Client: The target is a DUF4240 domain-containing protein from Bacteroidota.

Target sequence: MKWYAVRRLVRDRFGKRPDLNAILYLIGINELGMIKDSFEKEEKEDLMHIAICRLFSQDGYFEYQGRDDEGWPHYTTIKPFPKSNLKEQEELIKKRVVQYFEDERLIGE

Starting nanobody, numbered sequentially: QVQLVESGGGLVQAGGSLRLSCAASGSPLSTFYTGWYRQAPGKQRELVAAITASGRTLYADSVKGRFTLSRDNAKNTVYLQMNSLKPEDTAVYYCNVQDWDQYWGQGTQVTVSS

Here is the predicted structure of the unmutated complex.
Amino acid sequence: MKWYAVRRLVRDRFGKRPDLNAILYLIGINELGMIKDSFEKEEKEDLMHIAICRLFSQDGYFEYQGRDDEGWPHYTTIKPFPKSNLKEQEELIKKRVVQYFEDERLIGE
Amino acid sequence: QVQLVESGGGLVQAGGSLRLSCAASGSPLSTFYTGWYRQAPGKQRELVAAITASGRTLYADSVKGRFTLSRDNAKNTVYLQMNSLKPEDTAVYYCNVQDWDQYWGQGTQVTVSS
């Protein structure tokens, strides 16, 4: 239910329905907090990784360590994720994305 | 799917140097966030240094200026050059890839004598 509110918000801002990776990329950009015209392939990988770290840090899987000299956030590994298949992983990520948008006040309660 | 093997640890006198290696197989390290952690007896594991897929690095304050992290993509290996070693650097050093499944090496002991 709330997942579709997130997708609708992103669609309304960017003109098409995003997949999960596109939403993770946008979360990573939001956490980075700088305006850039484009990112290199490896930088996009880093932004999606930053998003995952941010989404799961409140549950104690990662801990924020600060920003490097270029302003990019870094996280340390604290504990392993429970073993899960790709579908289970995707569902957990979607739940955390909804929580992130609620915490950032981008969608309603 | 990623296997990590650390090497280069040992016994060294204070003020000395060591170079640790973490060789990876399975997937390119250039696609991952890779880090060195250390754990001394009775202490929690702590981050020492990390390198991103894009090549950006972060160092713990306690090692800045003494340790240098680099990556050789052709050898699929990350290196930790440790200079001006102190007894408080004594620990088991672990290589880690931050991924959903998280990959750790077996660890390599570094012992710095006074």

Consultant: All structures and binding effects here come from prediction, not laboratory measurement.

Client: Does T52Y+L58S, in the binder's CDR2, improve binding over the starting sequence?

Consultant: No, predicted binding declines sharply. Originally T52 hydrogen-bonds to target D46, and L58 rests against target D68 and H74. The variant has no reliable pose; either the bulky tyrosine or the loss of leucine's packing could be responsible.

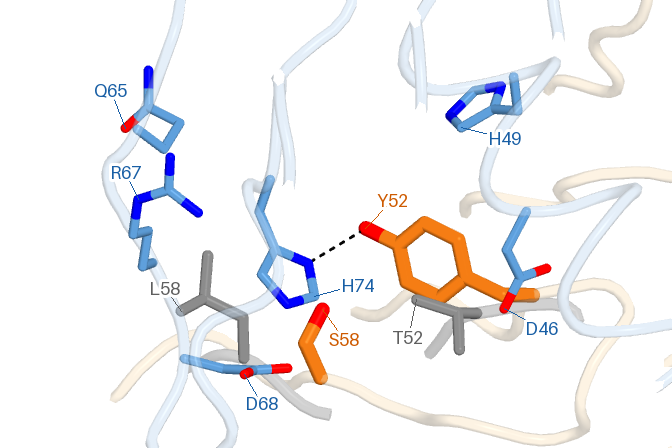
T52Y+L58S near target D46, D68 and H74, with old side chains gray, new ones orange and target residues blue. Dashes in these pictures mark polar contacts in a single prediction; the description keeps to bonds found in a majority of the models.

Client: What does L58E alone do to binding?

Consultant: Predicted binding becomes much weaker, with no dependable pose. Glutamate probably sacrifices leucine's nonpolar packing while bringing a negative charge toward target D68.

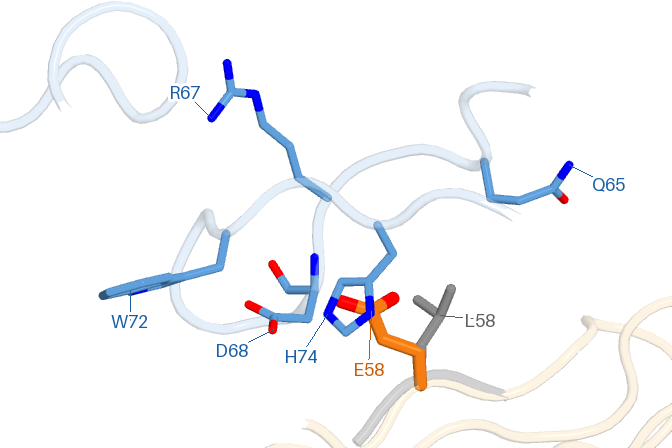
L58E overlaid on the parent pose, near target D68 and H74.

Client: Does W100I+Q102S, in CDR3, improve, impair or maintain binding?

Consultant: It likely improves it. I100 meets the same largely hydrophobic patch as tryptophan: target F56, F81, Q89 and I93. S102 only grazes target F62 and T77, whereas glutamine leaned on T77, and binder D101 gains a hydrogen bond to target Q89. Smaller side chains may let the loop settle better, though neither replacement can be credited alone. This becomes the parent sequence.

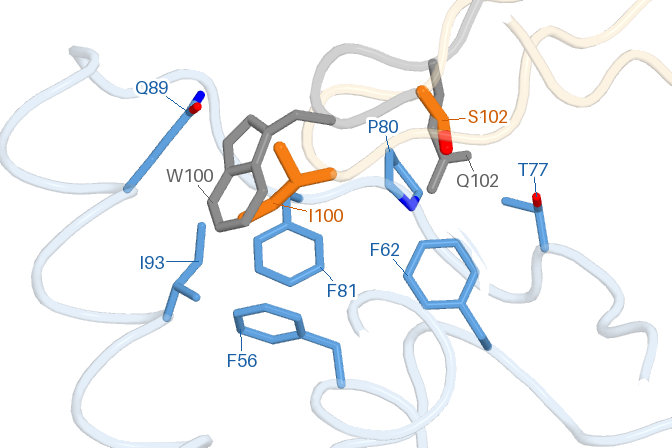
W100I+Q102S with target F56, T77, F81, Q89 and I93.

Client: Is the interaction reinforced by A53H+S102Y, in CDR2 and CDR3?

Consultant: No, it is likely undermined. H53 keeps alanine's backbone hydrogen bond to target D46, adds another, and packs against target E42, E45, D46 and H49. Y102 reaches target T77, K79 and P80. However, binder Y37, N96 and W104 lose their contacts with target T77, which may outweigh the gains.

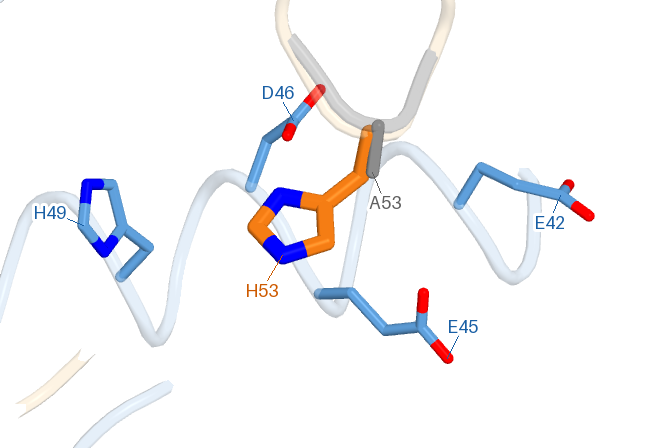
A53H beside target E42, E45, D46 and H49.

Client: I'm considering ordering R56M, in CDR2. Does it bind better or worse than the parent sequence?

Consultant: Far worse, by prediction, and no convincing pose emerges. R56 forms salt bridges with target E43 and E70 and lies against target W72. Methionine is long but uncharged, so losing those bridges is the likely cost.

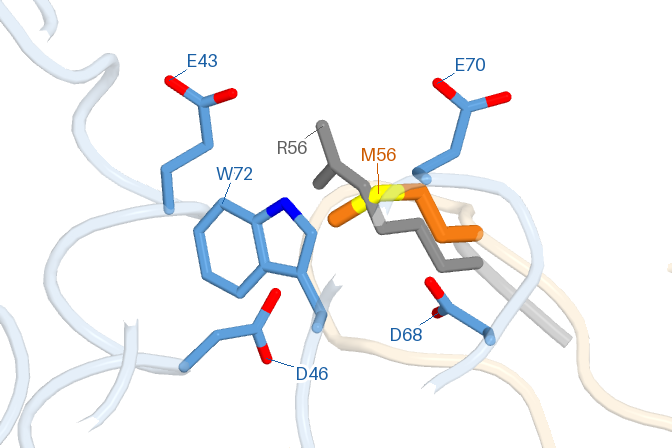
R56M near target E43, E70 and W72.

Client: Does S54V+D99E, in CDR2 and CDR3, bind more tightly or more loosely?

Consultant: Much more loosely in the prediction, without a trustworthy pose. S54 nestles against target E42 and E43 and hydrogen-bonds to target D46 through both backbone and side chain, while D99 only brushes target F62. Valine's lack of a hydroxyl is the more obvious suspect, but the effects aren't separated.

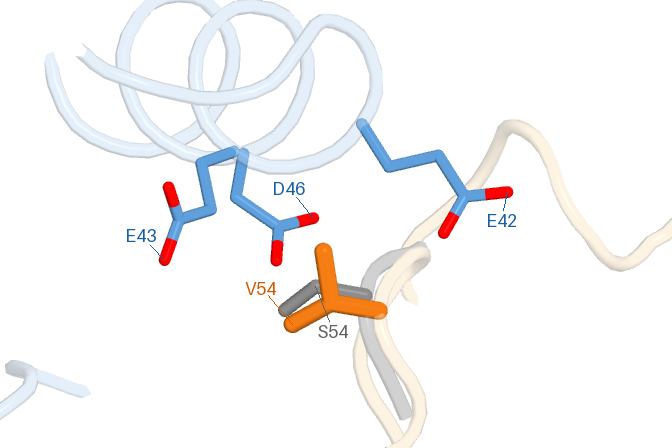
S54V beside target E42, E43 and D46.

Client: Does S30F+N96R, in CDR1 and CDR3, improve on the parent sequence?

Consultant: No, computed binding falls steeply and the pose becomes uncertain. S30 scarcely reaches target E42, while N96 hydrogen-bonds to target T77. Arginine may be too long to preserve that bond, though phenylalanine's bulk could also interfere.

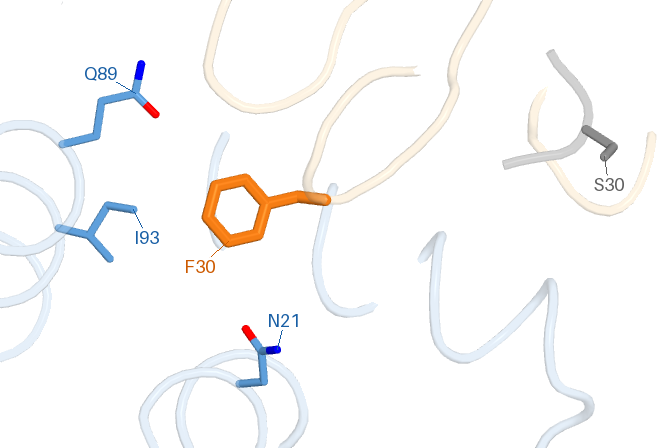
S30F overlaid on the parent pose, with target N21, Q89 and I93.

Client: What consequence does T34I, in CDR1, have?

Consultant: Predicted binding becomes stronger. Neither residue touches the target consistently, so contacts don't explain it. Isoleucine might support the nanobody's own fold near the binding loops. T34I joins the parent sequence.

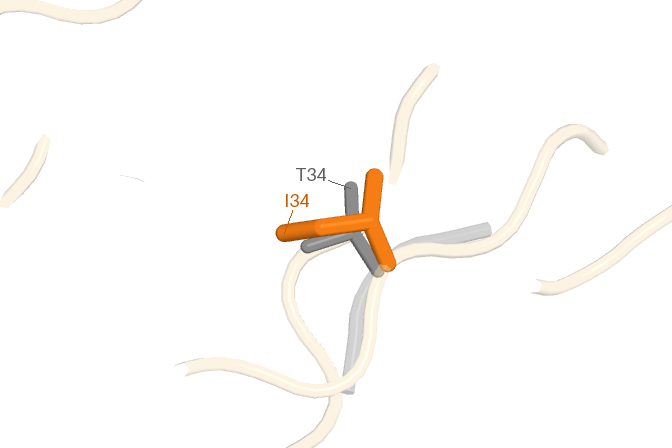
T34I, with no target residue close enough to draw.

Client: What is your estimate for L58N+I100W?

Consultant: It likely impairs binding severely, leaving no reliable pose. L58 had packed against target D68 and H74, and I100 against the patch around target F81. Tryptophan at 100 was compatible with a pose in the starting design, so suspicion falls more on the polar asparagine.

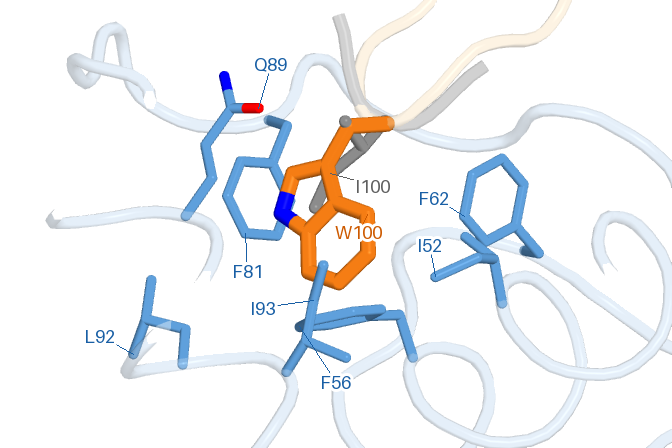
I100W overlaid on the parent pose, among target F56, F81, Q89 and I93.

Client: Is Q98F, in CDR3, likely to reinforce the interaction?

Consultant: No, it is expected to undermine it badly, and the placement is unresolved. Q98 hydrogen-bonds to target H49, T77 and the Y75 backbone while packing against target H49, C53 and F62. Phenylalanine cannot make those side-chain hydrogen bonds and may crowd the site.

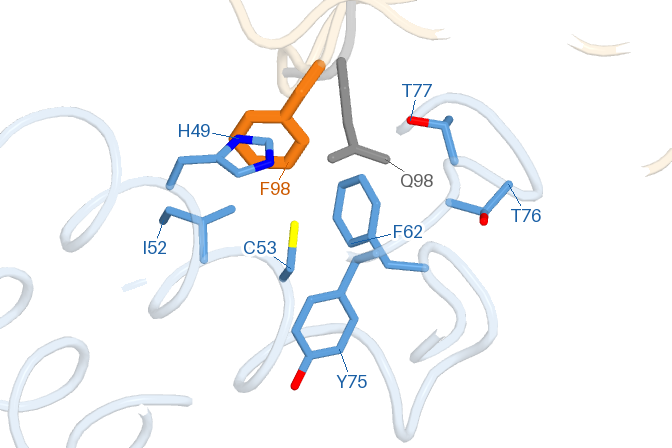
Q98F among target H49, C53, F62, Y75 and T77.

Client: Would Y33Q, in CDR1, be a better or worse binder to order?

Consultant: Much worse; predicted binding drops. Y33 packs against target H49 and H74 and hydrogen-bonds to H74. Glutamine retains only the H49 packing. Binder R56 and L58 also lose packing on target E70 and D68, respectively, suggesting that the ring helps seat CDR2.

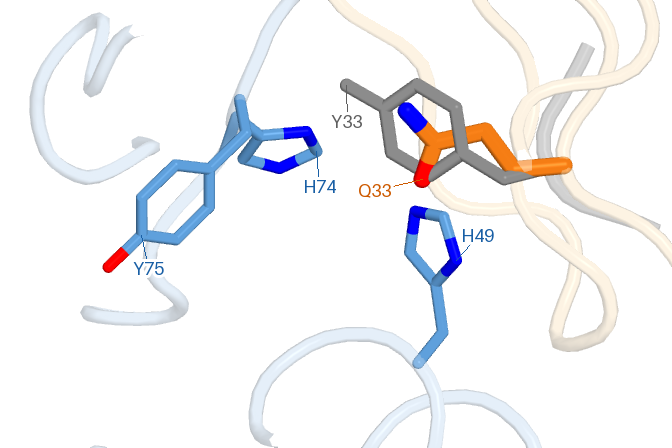
Y33Q near target H49 and H74.

Client: Does Y33D bind more tightly or more loosely than the parent sequence?

Consultant: Far more loosely, as modelled. Aspartate packs against and hydrogen-bonds to target H49, but abandons H74, and the same CDR2 packing is lost. Binder Q98 trades its side-chain bond to H49 for a backbone one. The new contacts apparently cannot replace a ring spanning both histidines.

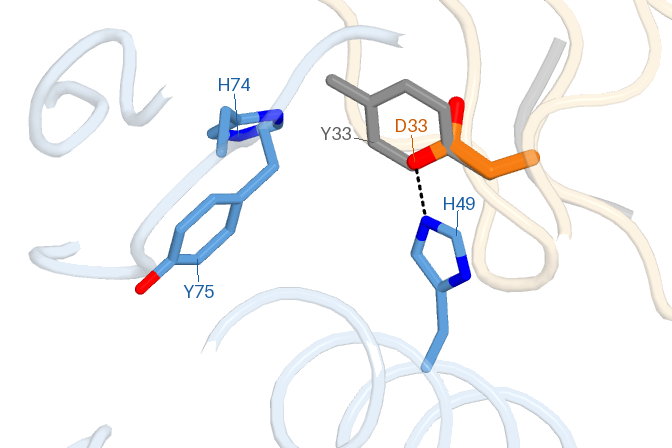
Y33D near target H49 and H74.

Client: Does Y33G improve binding?

Consultant: No, predicted binding declines heavily. Glycine keeps none of tyrosine's contacts, and binder Q98 loses its packing and side-chain bond to target H49, gaining a backbone bond instead. Tyrosine seems to organize its neighbours as well as grip the target.

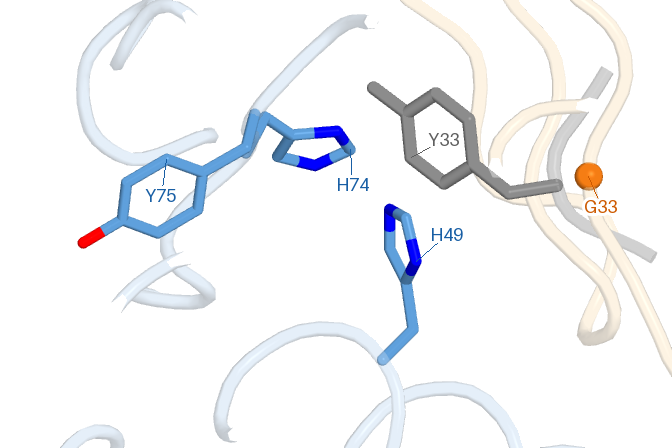
Y33G near target H49 and H74.

Client: What follows from S54G+R56T?

Consultant: Computed binding becomes far weaker, with no credible pose. The pair removes serine's hydroxyl, which bonds to target D46, and arginine's charge, which pairs with target E43 and E70. Either loss could matter on this acidic surface.

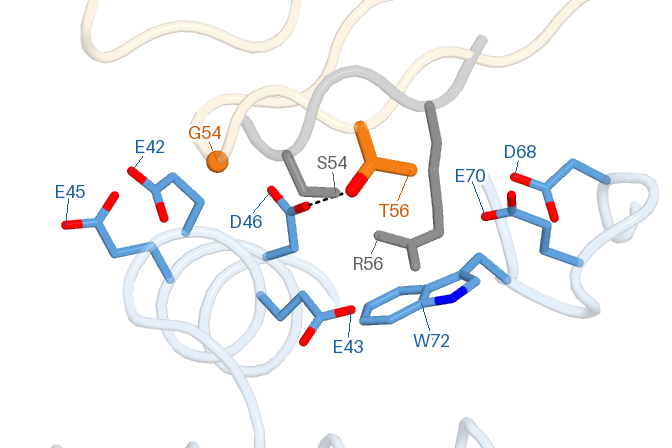
S54G+R56T near target E43, D46, E70 and W72.

Client: Does A53D+L58Q improve, impair or maintain binding?

Consultant: It likely impairs it greatly, and no pose is dependable. A53 bonds to target D46 through its backbone, so aspartate would put negative charge beside an acidic helix. Glutamine makes the L58 site against target D68 and H74 polar. Both are plausible causes.

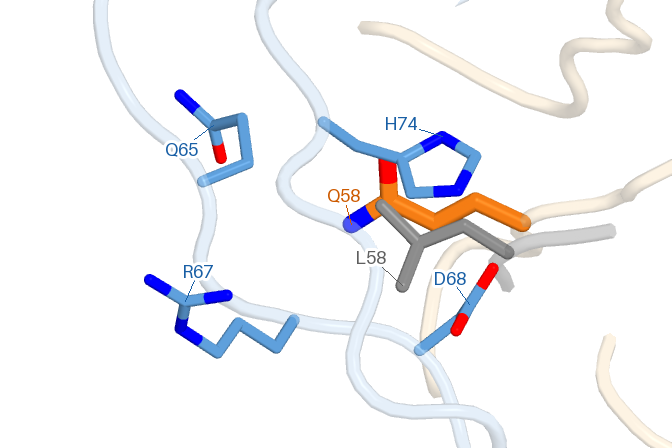
L58Q near target D68 and H74.

Client: Does L58S+I100Y reinforce the interaction?

Consultant: No, it is likely much weakened, again without a clear pose. Serine probably cannot reproduce leucine's packing against target H74, and tyrosine brings bulk and a hydroxyl to isoleucine's hydrophobic patch. Their shares are unknown, although every polar replacement of L58 has accompanied a large predicted loss.

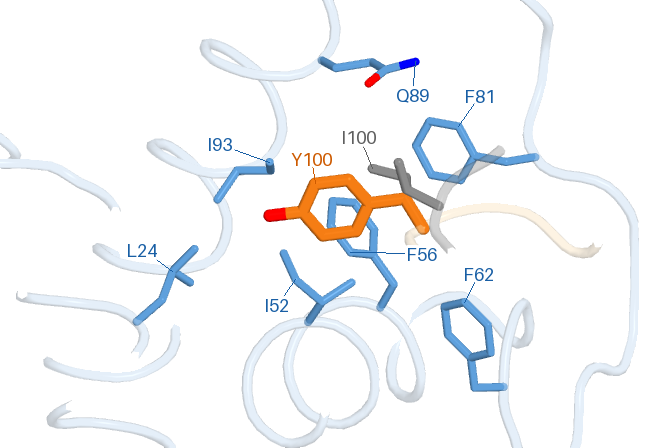
I100Y overlaid on the parent pose, near target F56, F81 and I93.

Client: If I order T52S+A53I, should I expect better or worse binding?

Consultant: Better; predicted binding improves. S52 preserves threonine's hydrogen bond to target D46. I53 keeps the backbone bond to D46 and adds packing against target E42, E45 and D46. Acidic side chains have nonpolar stems that isoleucine may exploit, though serine could contribute too. Both enter the parent sequence.

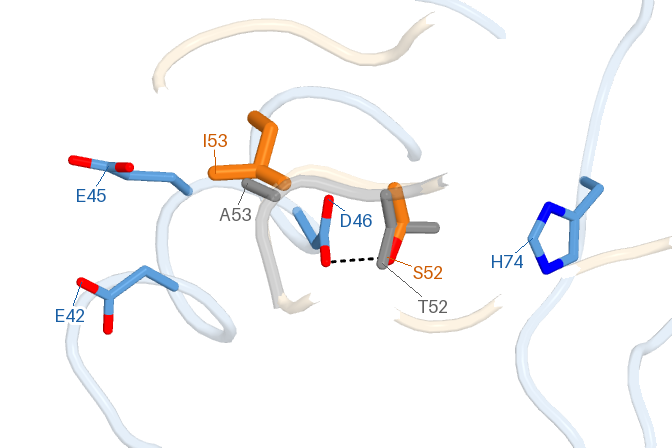
T52S+A53I beside target E42, E45 and D46.

Client: Is Y33G+S102L tighter or looser than that parent sequence?

Consultant: It is predicted to be far looser. L102 packs against target T77, which serine only skimmed, but G33 gives up both target histidines, and binder Y37 and N96 lose their hydrogen bonds to T77. Y33G was already very costly alone, so leucine's own effect is unclear.

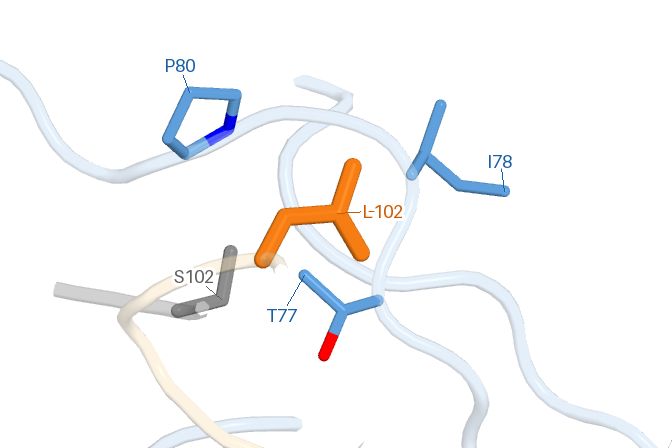
S102L near target T77, I78 and P80.

Client: Does R56I improve binding over the parent sequence?

Consultant: No, modelled binding declines drastically, with no settled pose. Like methionine and threonine, isoleucine cannot form arginine's salt bridges to target E43 and E70. Hydrophobic character appears to be no substitute for charge here.

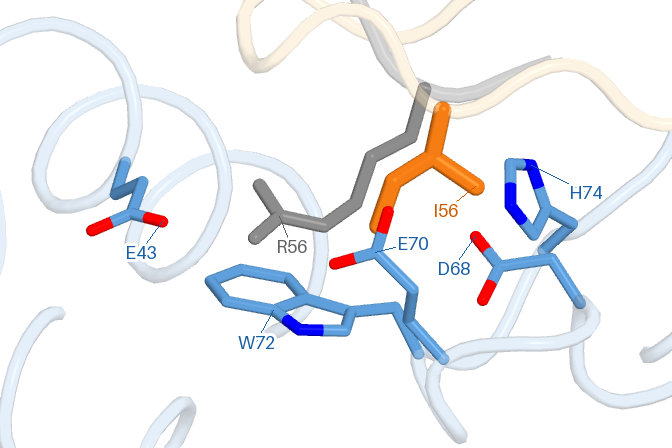
R56I overlaid on the parent pose, near target E43, E70 and W72.

Client: Which design comes out best overall?

Consultant: The one carrying T34I+T52S+A53I+W100I+Q102S. It is predicted to bind far better than the start, with a confidently modelled interface.

Final sequence: QVQLVESGGGLVQAGGSLRLSCAASGSPLSTFYIGWYRQAPGKQRELVAAISISGRTLYADSVKGRFTLSRDNAKNTVYLQMNSLKPEDTAVYYCNVQDIDSYWGQGTQVTVSS

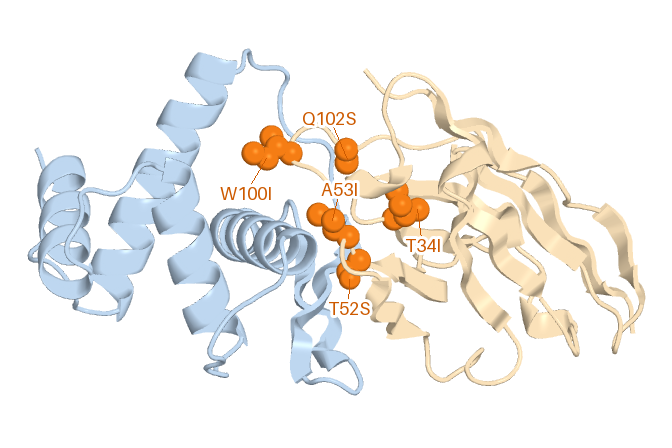
The final complex, with the target pale blue, the binder pale orange and changed side chains as orange spheres.

Client: What does this target want from a binder?

Consultant: The predictions favor a CDR2 suited to its acidic surface: small hydroxyl residues at binder positions 52 and 54 for target D46, isoleucine at 53 against the same helix, arginine at 56 for target E43 and E70, and leucine at 58 against target D68 and H74.

They also favor binder Y33 spanning target H49 and H74, Q98 with its network of hydrogen bonds, and Y37, N96 and W104 holding target T77. Isoleucine at binder position 100, paired with serine at 102, suits the hydrophobic patch around target F81 and I93, while isoleucine at 34 seems to help indirectly.

On these predictions, avoid shrinking binder Y33, neutralizing R56, making position 58 polar or putting phenylalanine at 98. Be wary, too, of bulky additions that gain local contacts while the hold on target T77 slips.